Designing a nanobody against a family 2 glycosyl transferase

The target was a family 2 glycosyl transferase from Halovenus carboxidivorans, possibly just one domain of the protein.

Target sequence: MIEWATAPVEWVDPESFIFVVLQQHVDEFAIDVKPRDRYGDAITVVRLDGMTDGAAETVLAARAHLSAEPLIVLFGDQYIQAPVRRVLEQTDADGTIATFNSTDPGYSYARTDNGRVTEVAEKEVISSNATAGLYYFERGTDFVEGAERMIEKNIRTNGLFYVCPVYNQLIEMGKRIEVFEVDEMWSLGDPTAVERFEQAEVR

Starting nanobody sequence: QVQLVESGGALVQPGGSLRLSCAASGFSISTSILRWYRQAPGKEREWVAGMSYSSGSTSYEDSVKGRFTISRDDARNTVYLQMNSLKPEDTAVYYCNVFRSQNYWGQGTQVTVSS

The site was mostly helical. Target residues E57, L60, A61 and R63 formed one stretch, V144, E145, E148, I151, E152 and K153 formed another, and loops supplied D53, N154 and R156. Numbering runs sequentially along each chain, with no antibody scheme. All structures came from models, and the effects on binding were computed from them, not measured.

The starting nanobody, the first running best, reached the site with all three CDR loops and with framework residues Y37 and W47, which met the target's R156 and N154 respectively. Each step applied several changes together to the running best.

Step 1 was F99Y + N103L, both in CDR3. The binder's F99 had rested against target E57 and L60, and its N103 had hydrogen-bonded to E57. Predicted affinity fell sharply. The variant could not be placed reliably on the target. Leucine cannot form a side-chain hydrogen bond, and tyrosine adds a hydroxyl that needs room and a partner, so either may have contributed.

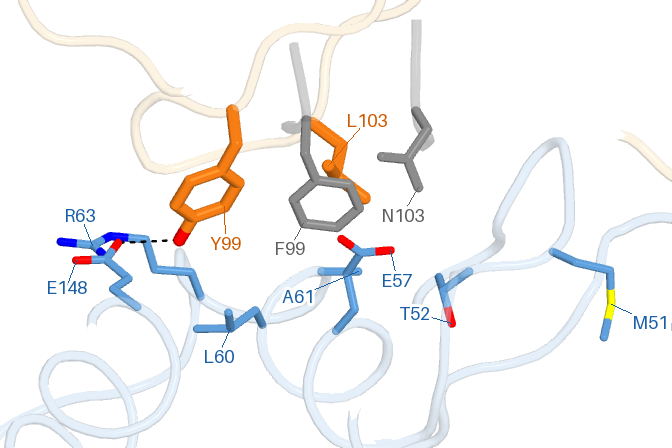
F99Y + N103L near target E57, L60 and A61, with old side chains gray, new ones orange and target residues blue. Dashes in these pictures mark polar contacts in a single prediction; only those that persist from model to model count as bonds in the text.

Step 2 made G50N + S54R in CDR2. Binder G50 had only grazed target E152, while S54 had hydrogen-bonded to target E148 through both backbone and side chain. This variant was predicted to bind much more weakly, and its position was uncertain. Asparagine may have been too large for the space beside E152, though the two changes were not separated.

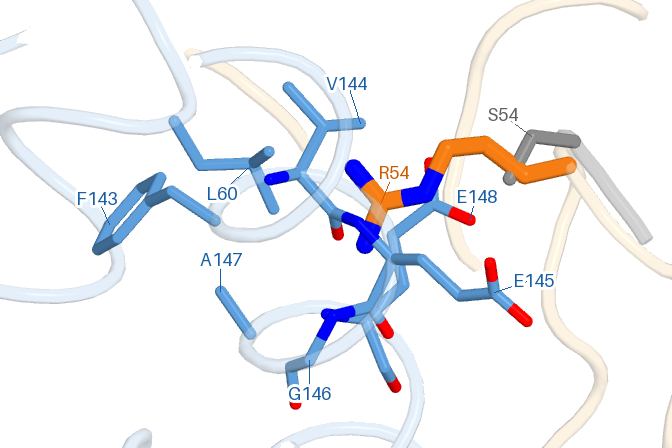
S54R with target V144, E145 and E148.

Step 3 combined M51Y + Y53R + S59N, again in CDR2. On the binder, M51 had made marginal contact with target E152, Y53 had lain against target R63 and E148, and S59 against target K153. Predicted binding was greatly reduced, with no dependable pose. One possible cause was the exchange of an aromatic ring for a positive charge next to the already positive R63.

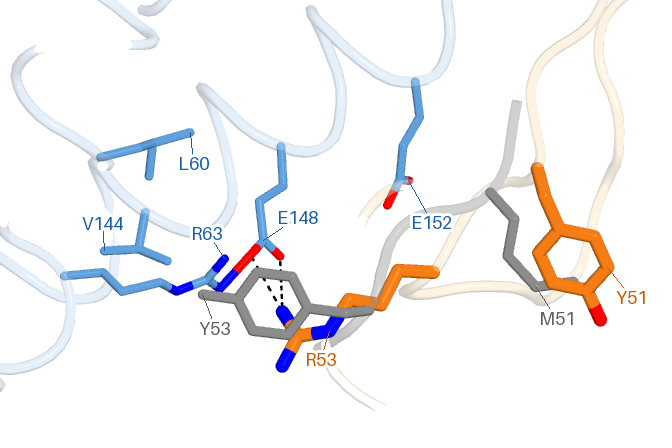
Y53R + M51Y with target R63, E148 and E152.

Step 4 was G50A + S54R + N103H. As before, binder G50 had skimmed target E152, S54 had bonded to target E148, and N103 to target E57. Predicted affinity increased greatly, and this became the running best. The new A50 packed against E152, and H103 kept the hydrogen bond to E57 while also packing against it. R54 gave up the serine's bonds and lay near the like charge of target R63. Binder S59 gained a hydrogen bond to the backbone of E152 but left target K153, while binder I33 lost target I151 and binder S57 lost its bond to E152.

The added packing at positions 50 and 103 plausibly helped, though no single change could be credited. Since S54R also appeared in step 2, arginine was evidently tolerable there, which made N50 the likelier problem in that step.

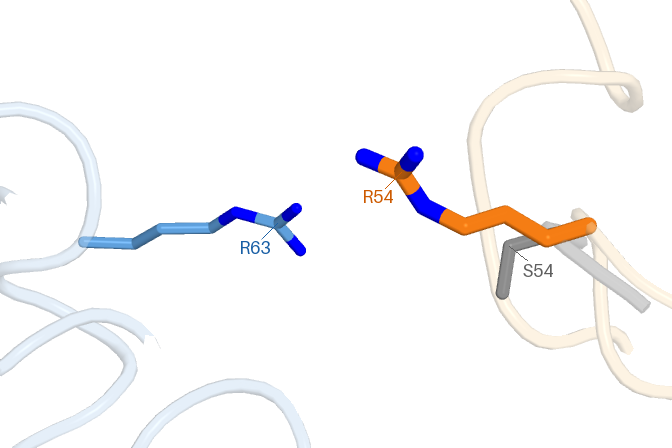
S54R with target R63.

Step 5 tried A50N + S59Q. Binder A50 had sat against target E152, and S59 had bonded to that residue's backbone. Predicted affinity decreased steeply, and no reliable pose emerged. Both changes lengthened side chains that lay close to the target helix. Asparagine at 50 had now fared poorly with two different partners, suggesting that this position had little spare room.

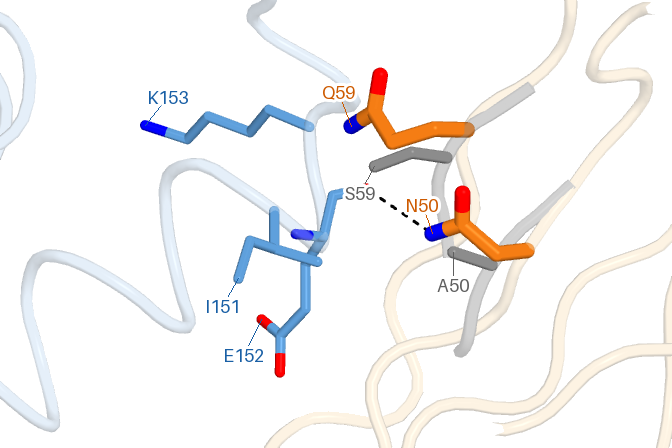
A50N + S59Q with target I151, E152 and K153.

Step 6 paired I33G in CDR1 with F99W. Binder I33 had packed against target E148 and E152, and F99 against target T52, E57, L60 and A61. The pair was predicted to bind far more weakly, and the model could not settle on a placement. Glycine probably left a gap against one helix, while tryptophan may have crowded the other.

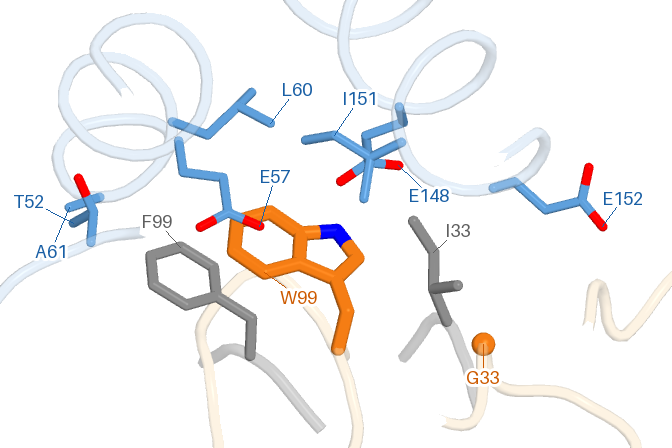
F99W + I33G with target E57, L60, E148 and E152.

Step 7 introduced S52E + H103Y. In the running best, binder S52 had hydrogen-bonded to target E152, and H103 had both bonded to and leaned on target E57. There was a large fall in predicted affinity, with no trustworthy pose. Replacing a hydrogen-bond donor with a carboxylate beside E152 would be expected to cause repulsion, and tyrosine may have been too long to meet E57 as histidine did.

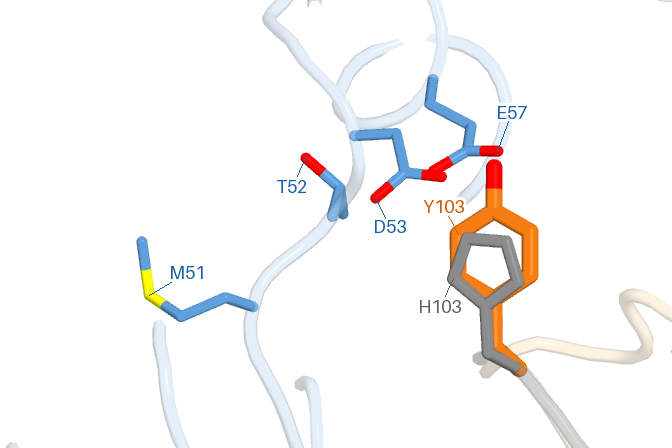
H103Y with target T52, D53 and E57.

Step 8 placed three tyrosines, S52Y + R54Y + F99Y. Binder S52 had bonded to target E152, R54 had been near target R63, and F99 had covered the patch around target L60. Predicted binding was strongly reduced, and the complex was poorly defined. A large ring at 52 may not have fitted where serine reached E152, and F99Y was shared with the similar result in step 1.

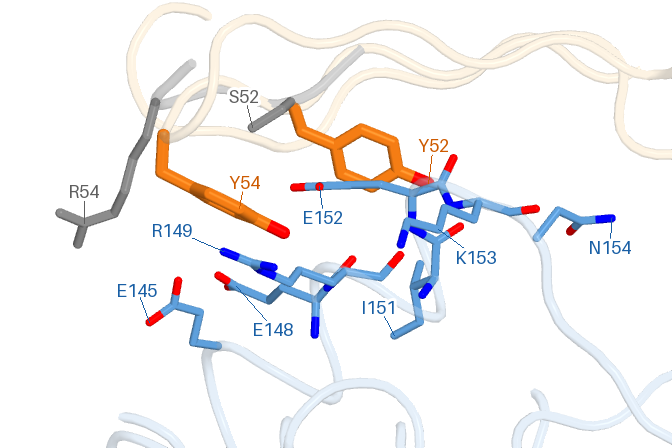
R54Y + S52Y with target E145, E148 and E152.

Step 9 was R35E + S59E + Q102Y. Binder R35, in CDR1, had formed a salt bridge with target E57 and touched target I151, but also lay near the positive target R156. S59 had bonded to the target's E152 backbone, and Q102 had rested on target D49. Predicted affinity fell a long way, and no pose was convincing. The likely difficulty was electrostatic, since both new glutamates replaced residues that faced target glutamates.

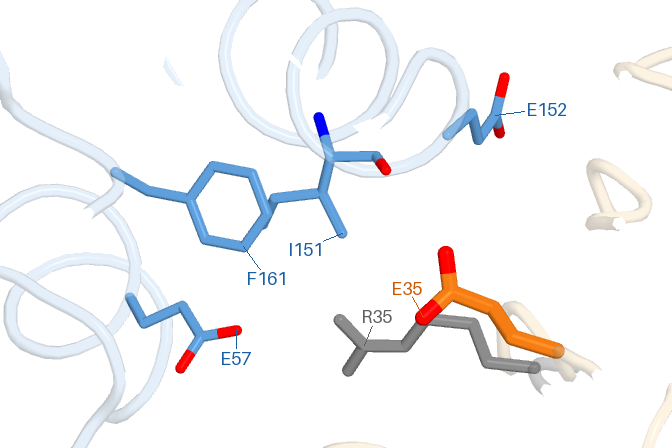
R35E with target E57, I151 and E152.

Step 10 made Y53G + F99K + H103S. Binder Y53 had hydrogen-bonded to target R63 and E148, F99 had packed around target L60, and H103 had engaged target E57. The result was predicted to bind much more weakly and lacked a reliable placement. Three rings were removed at once, probably costing much of the packing surface, and lysine brought a charge to a partly nonpolar patch.

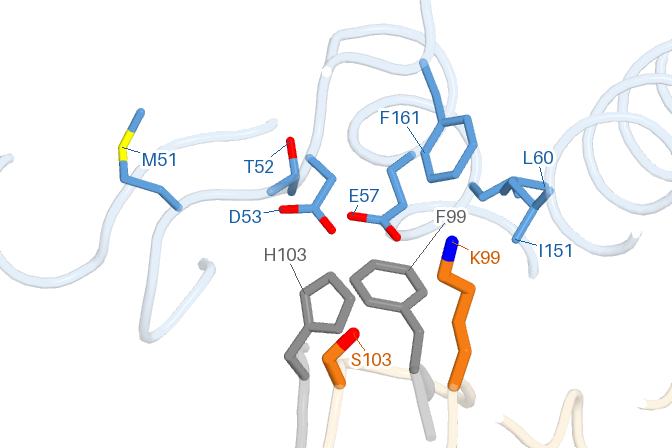
F99K + H103S with target E57, L60 and I151.

Step 11 combined S59K + S101G + Q102D. Binder S59 had bonded to the backbone of target E152, S101 had brushed target L48 and A61, and Q102 had touched target D49. Predicted affinity decreased markedly, leaving the pose in doubt. Like charges offered one explanation, with lysine introduced near target K153 and aspartate near D49.

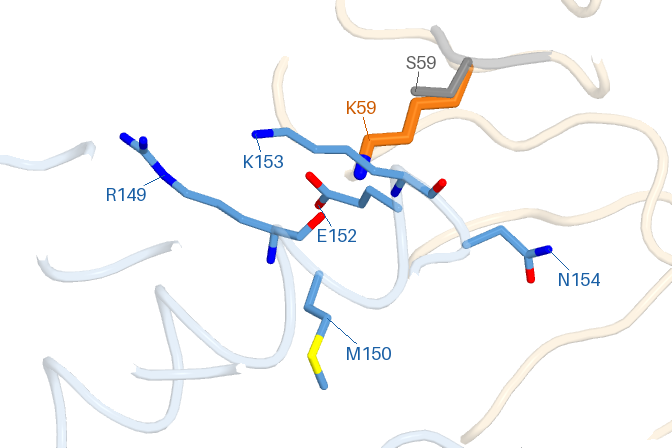
S59K with target E152, K153 and N154.

Step 12 tested S52Y + F99L + S101A. Binder S52 had bonded to target E152, F99 had lain on target T52, E57, L60 and A61, and S101 had made only slight contact. Predicted binding was heavily reduced, again without a dependable pose. As in step 8, tyrosine may have overfilled position 52, and leucine, although hydrophobic, lacks the flat face of phenylalanine.

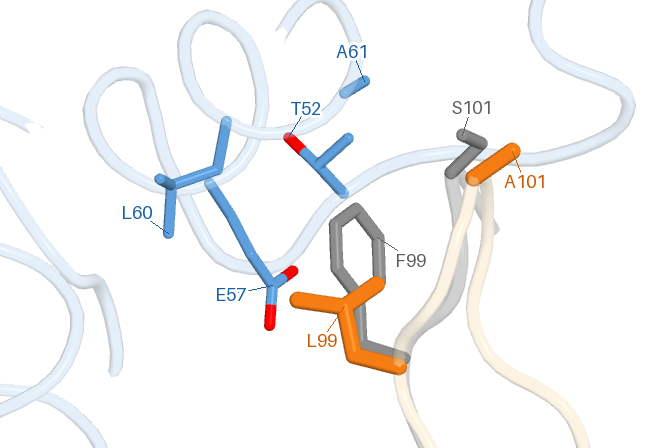
F99L + S101A with target T52, E57, L60 and A61.

Step 13 was F99I + Q102L. Binder F99 had occupied the same patch around target L60, and Q102 had lain against target D49. Predicted affinity fell substantially, and the binder could not be positioned with confidence. Hydrophobicity alone seemed insufficient at 99, although a nonpolar leucine beside the charged D49 could also have been responsible.

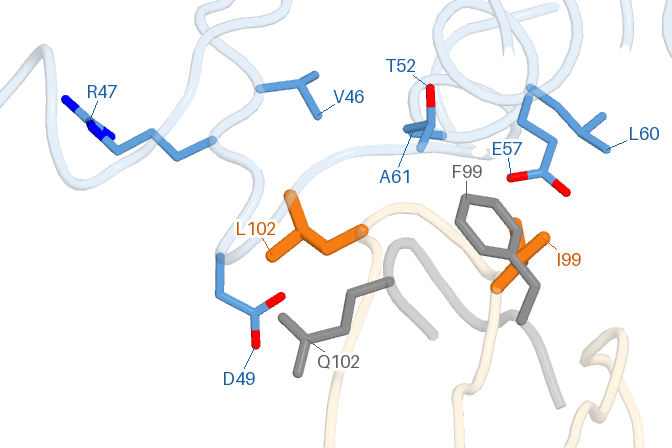
F99I + Q102L with target D49, E57 and L60.

Step 14 paired R35V + Y53Q. Binder R35 had bridged to target E57, touched I151 and sat near R156. Binder Y53 had bonded to target R63 and E148 and packed on the latter. This design was predicted to bind far more weakly. It did have a defined pose, in which V35 made no consistent contact and Q53 kept only the bond to E148. Binder I33 regained target I151, and binder S101 formed hydrogen bonds with target D49. Those gains apparently did not make up for losing the tyrosine's contacts together with the arginine's.

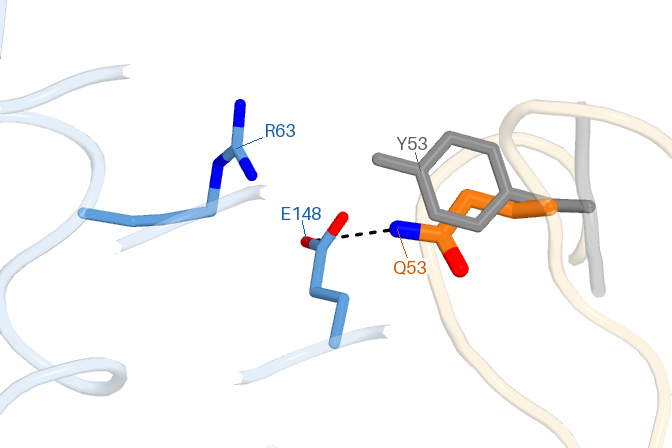
Y53Q with target R63 and E148.

Step 15 tried R35S + S59T. Binder R35 had the same mixed surroundings of target E57, I151 and R156, and S59 had its bond to the target's E152 backbone. Predicted affinity rose, and the variant became the running best. S35 had no persistent target contact, while T59 kept the backbone bond and added packing against target E152 and K153. Binder I33 and F99 both gained contact with target I151, and binder R100 made a backbone hydrogen bond to target R63.

Threonine retains serine's hydroxyl and adds a methyl group, which probably suited this close contact. Removing the arginine may have relieved repulsion from R156 and opened access to I151. The salt bridge was thus dispensable here, making Y53Q the likelier culprit in step 14, though valine and serine need not behave alike.

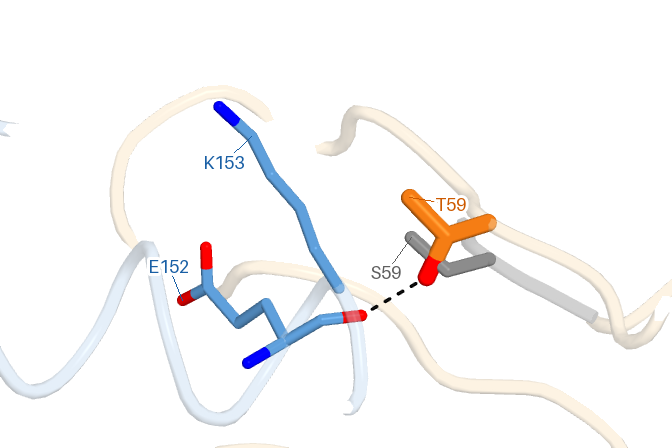
S59T with target E152 and K153.

Step 16 made F99Y + R100D + H103N in CDR3. Binder F99 had packed on target E57, L60 and I151. R100 had lain against target R63, bonding through its backbone despite their like charges, and H103 had held target E57. Predicted binding was severely reduced, with no reliable pose. Aspartate might have been expected to suit R63, and asparagine at 103 had bonded to E57 in the starting design. Suspicion therefore fell on F99Y, as in steps 1 and 8, but the contacts did not settle the cause.

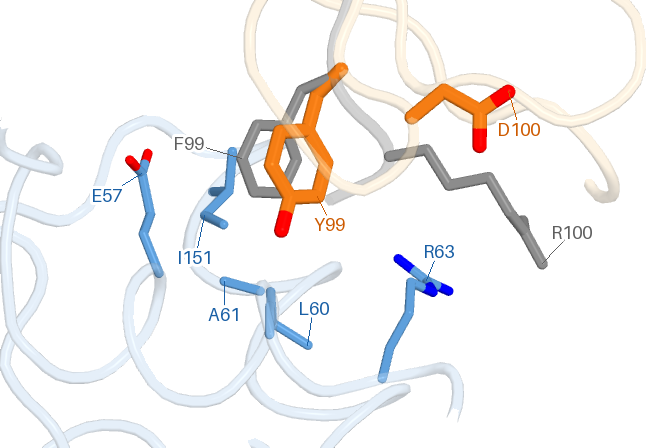
F99Y + R100D with target E57, L60, R63 and I151.

The best design overall came from step 15 and carried R35S + G50A + S54R + S59T + N103H. It was predicted to bind much more tightly than the start, and its interface was modelled with confidence. In that model, binder R54 also formed a salt bridge with target E148 and packed on target E145.

Final nanobody sequence: QVQLVESGGALVQPGGSLRLSCAASGFSISTSILSWYRQAPGKEREWVAAMSYRSGSTTYEDSVKGRFTISRDDARNTVYLQMNSLKPEDTAVYYCNVFRSQHYWGQGTQVTVSS

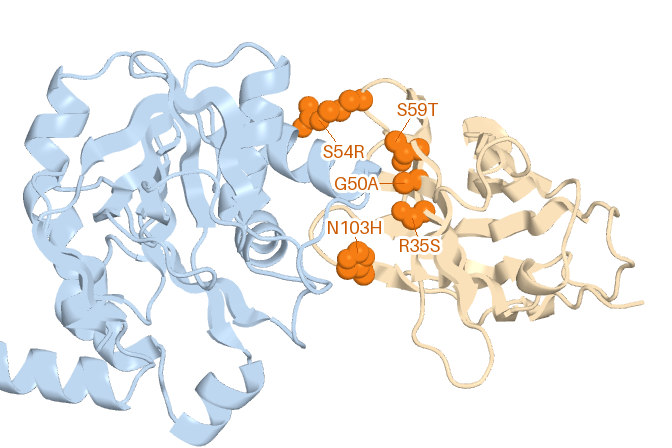
The whole final complex, with the target pale blue, the binder pale orange and the side chains that differ from the start as orange spheres.

For this target, the predictions favor rings at three binder positions: phenylalanine at 99 against target E57, L60 and I151, tyrosine at 53 bonding to target R63 and E148, and histidine at 103 on target E57. Around target E152 they favor small binder side chains, with alanine at 50 for packing and the hydroxyls of S52 and T59 for hydrogen bonds. Binder I33 supplies nonpolar packing on the same helix, and R54 can pair with target E148. Serine suffices at 35, while framework Y37 and W47 and the CDR3 residues R100 and S101 complete the interface.

The predictions argue against replacing F99 or Y53, against larger side chains at 50, 52 and 59, and against acidic residues facing the target's carboxylates. Because the changes always came in groups, these preferences are inferences from recurring patterns, and the best supported is to keep phenylalanine at 99.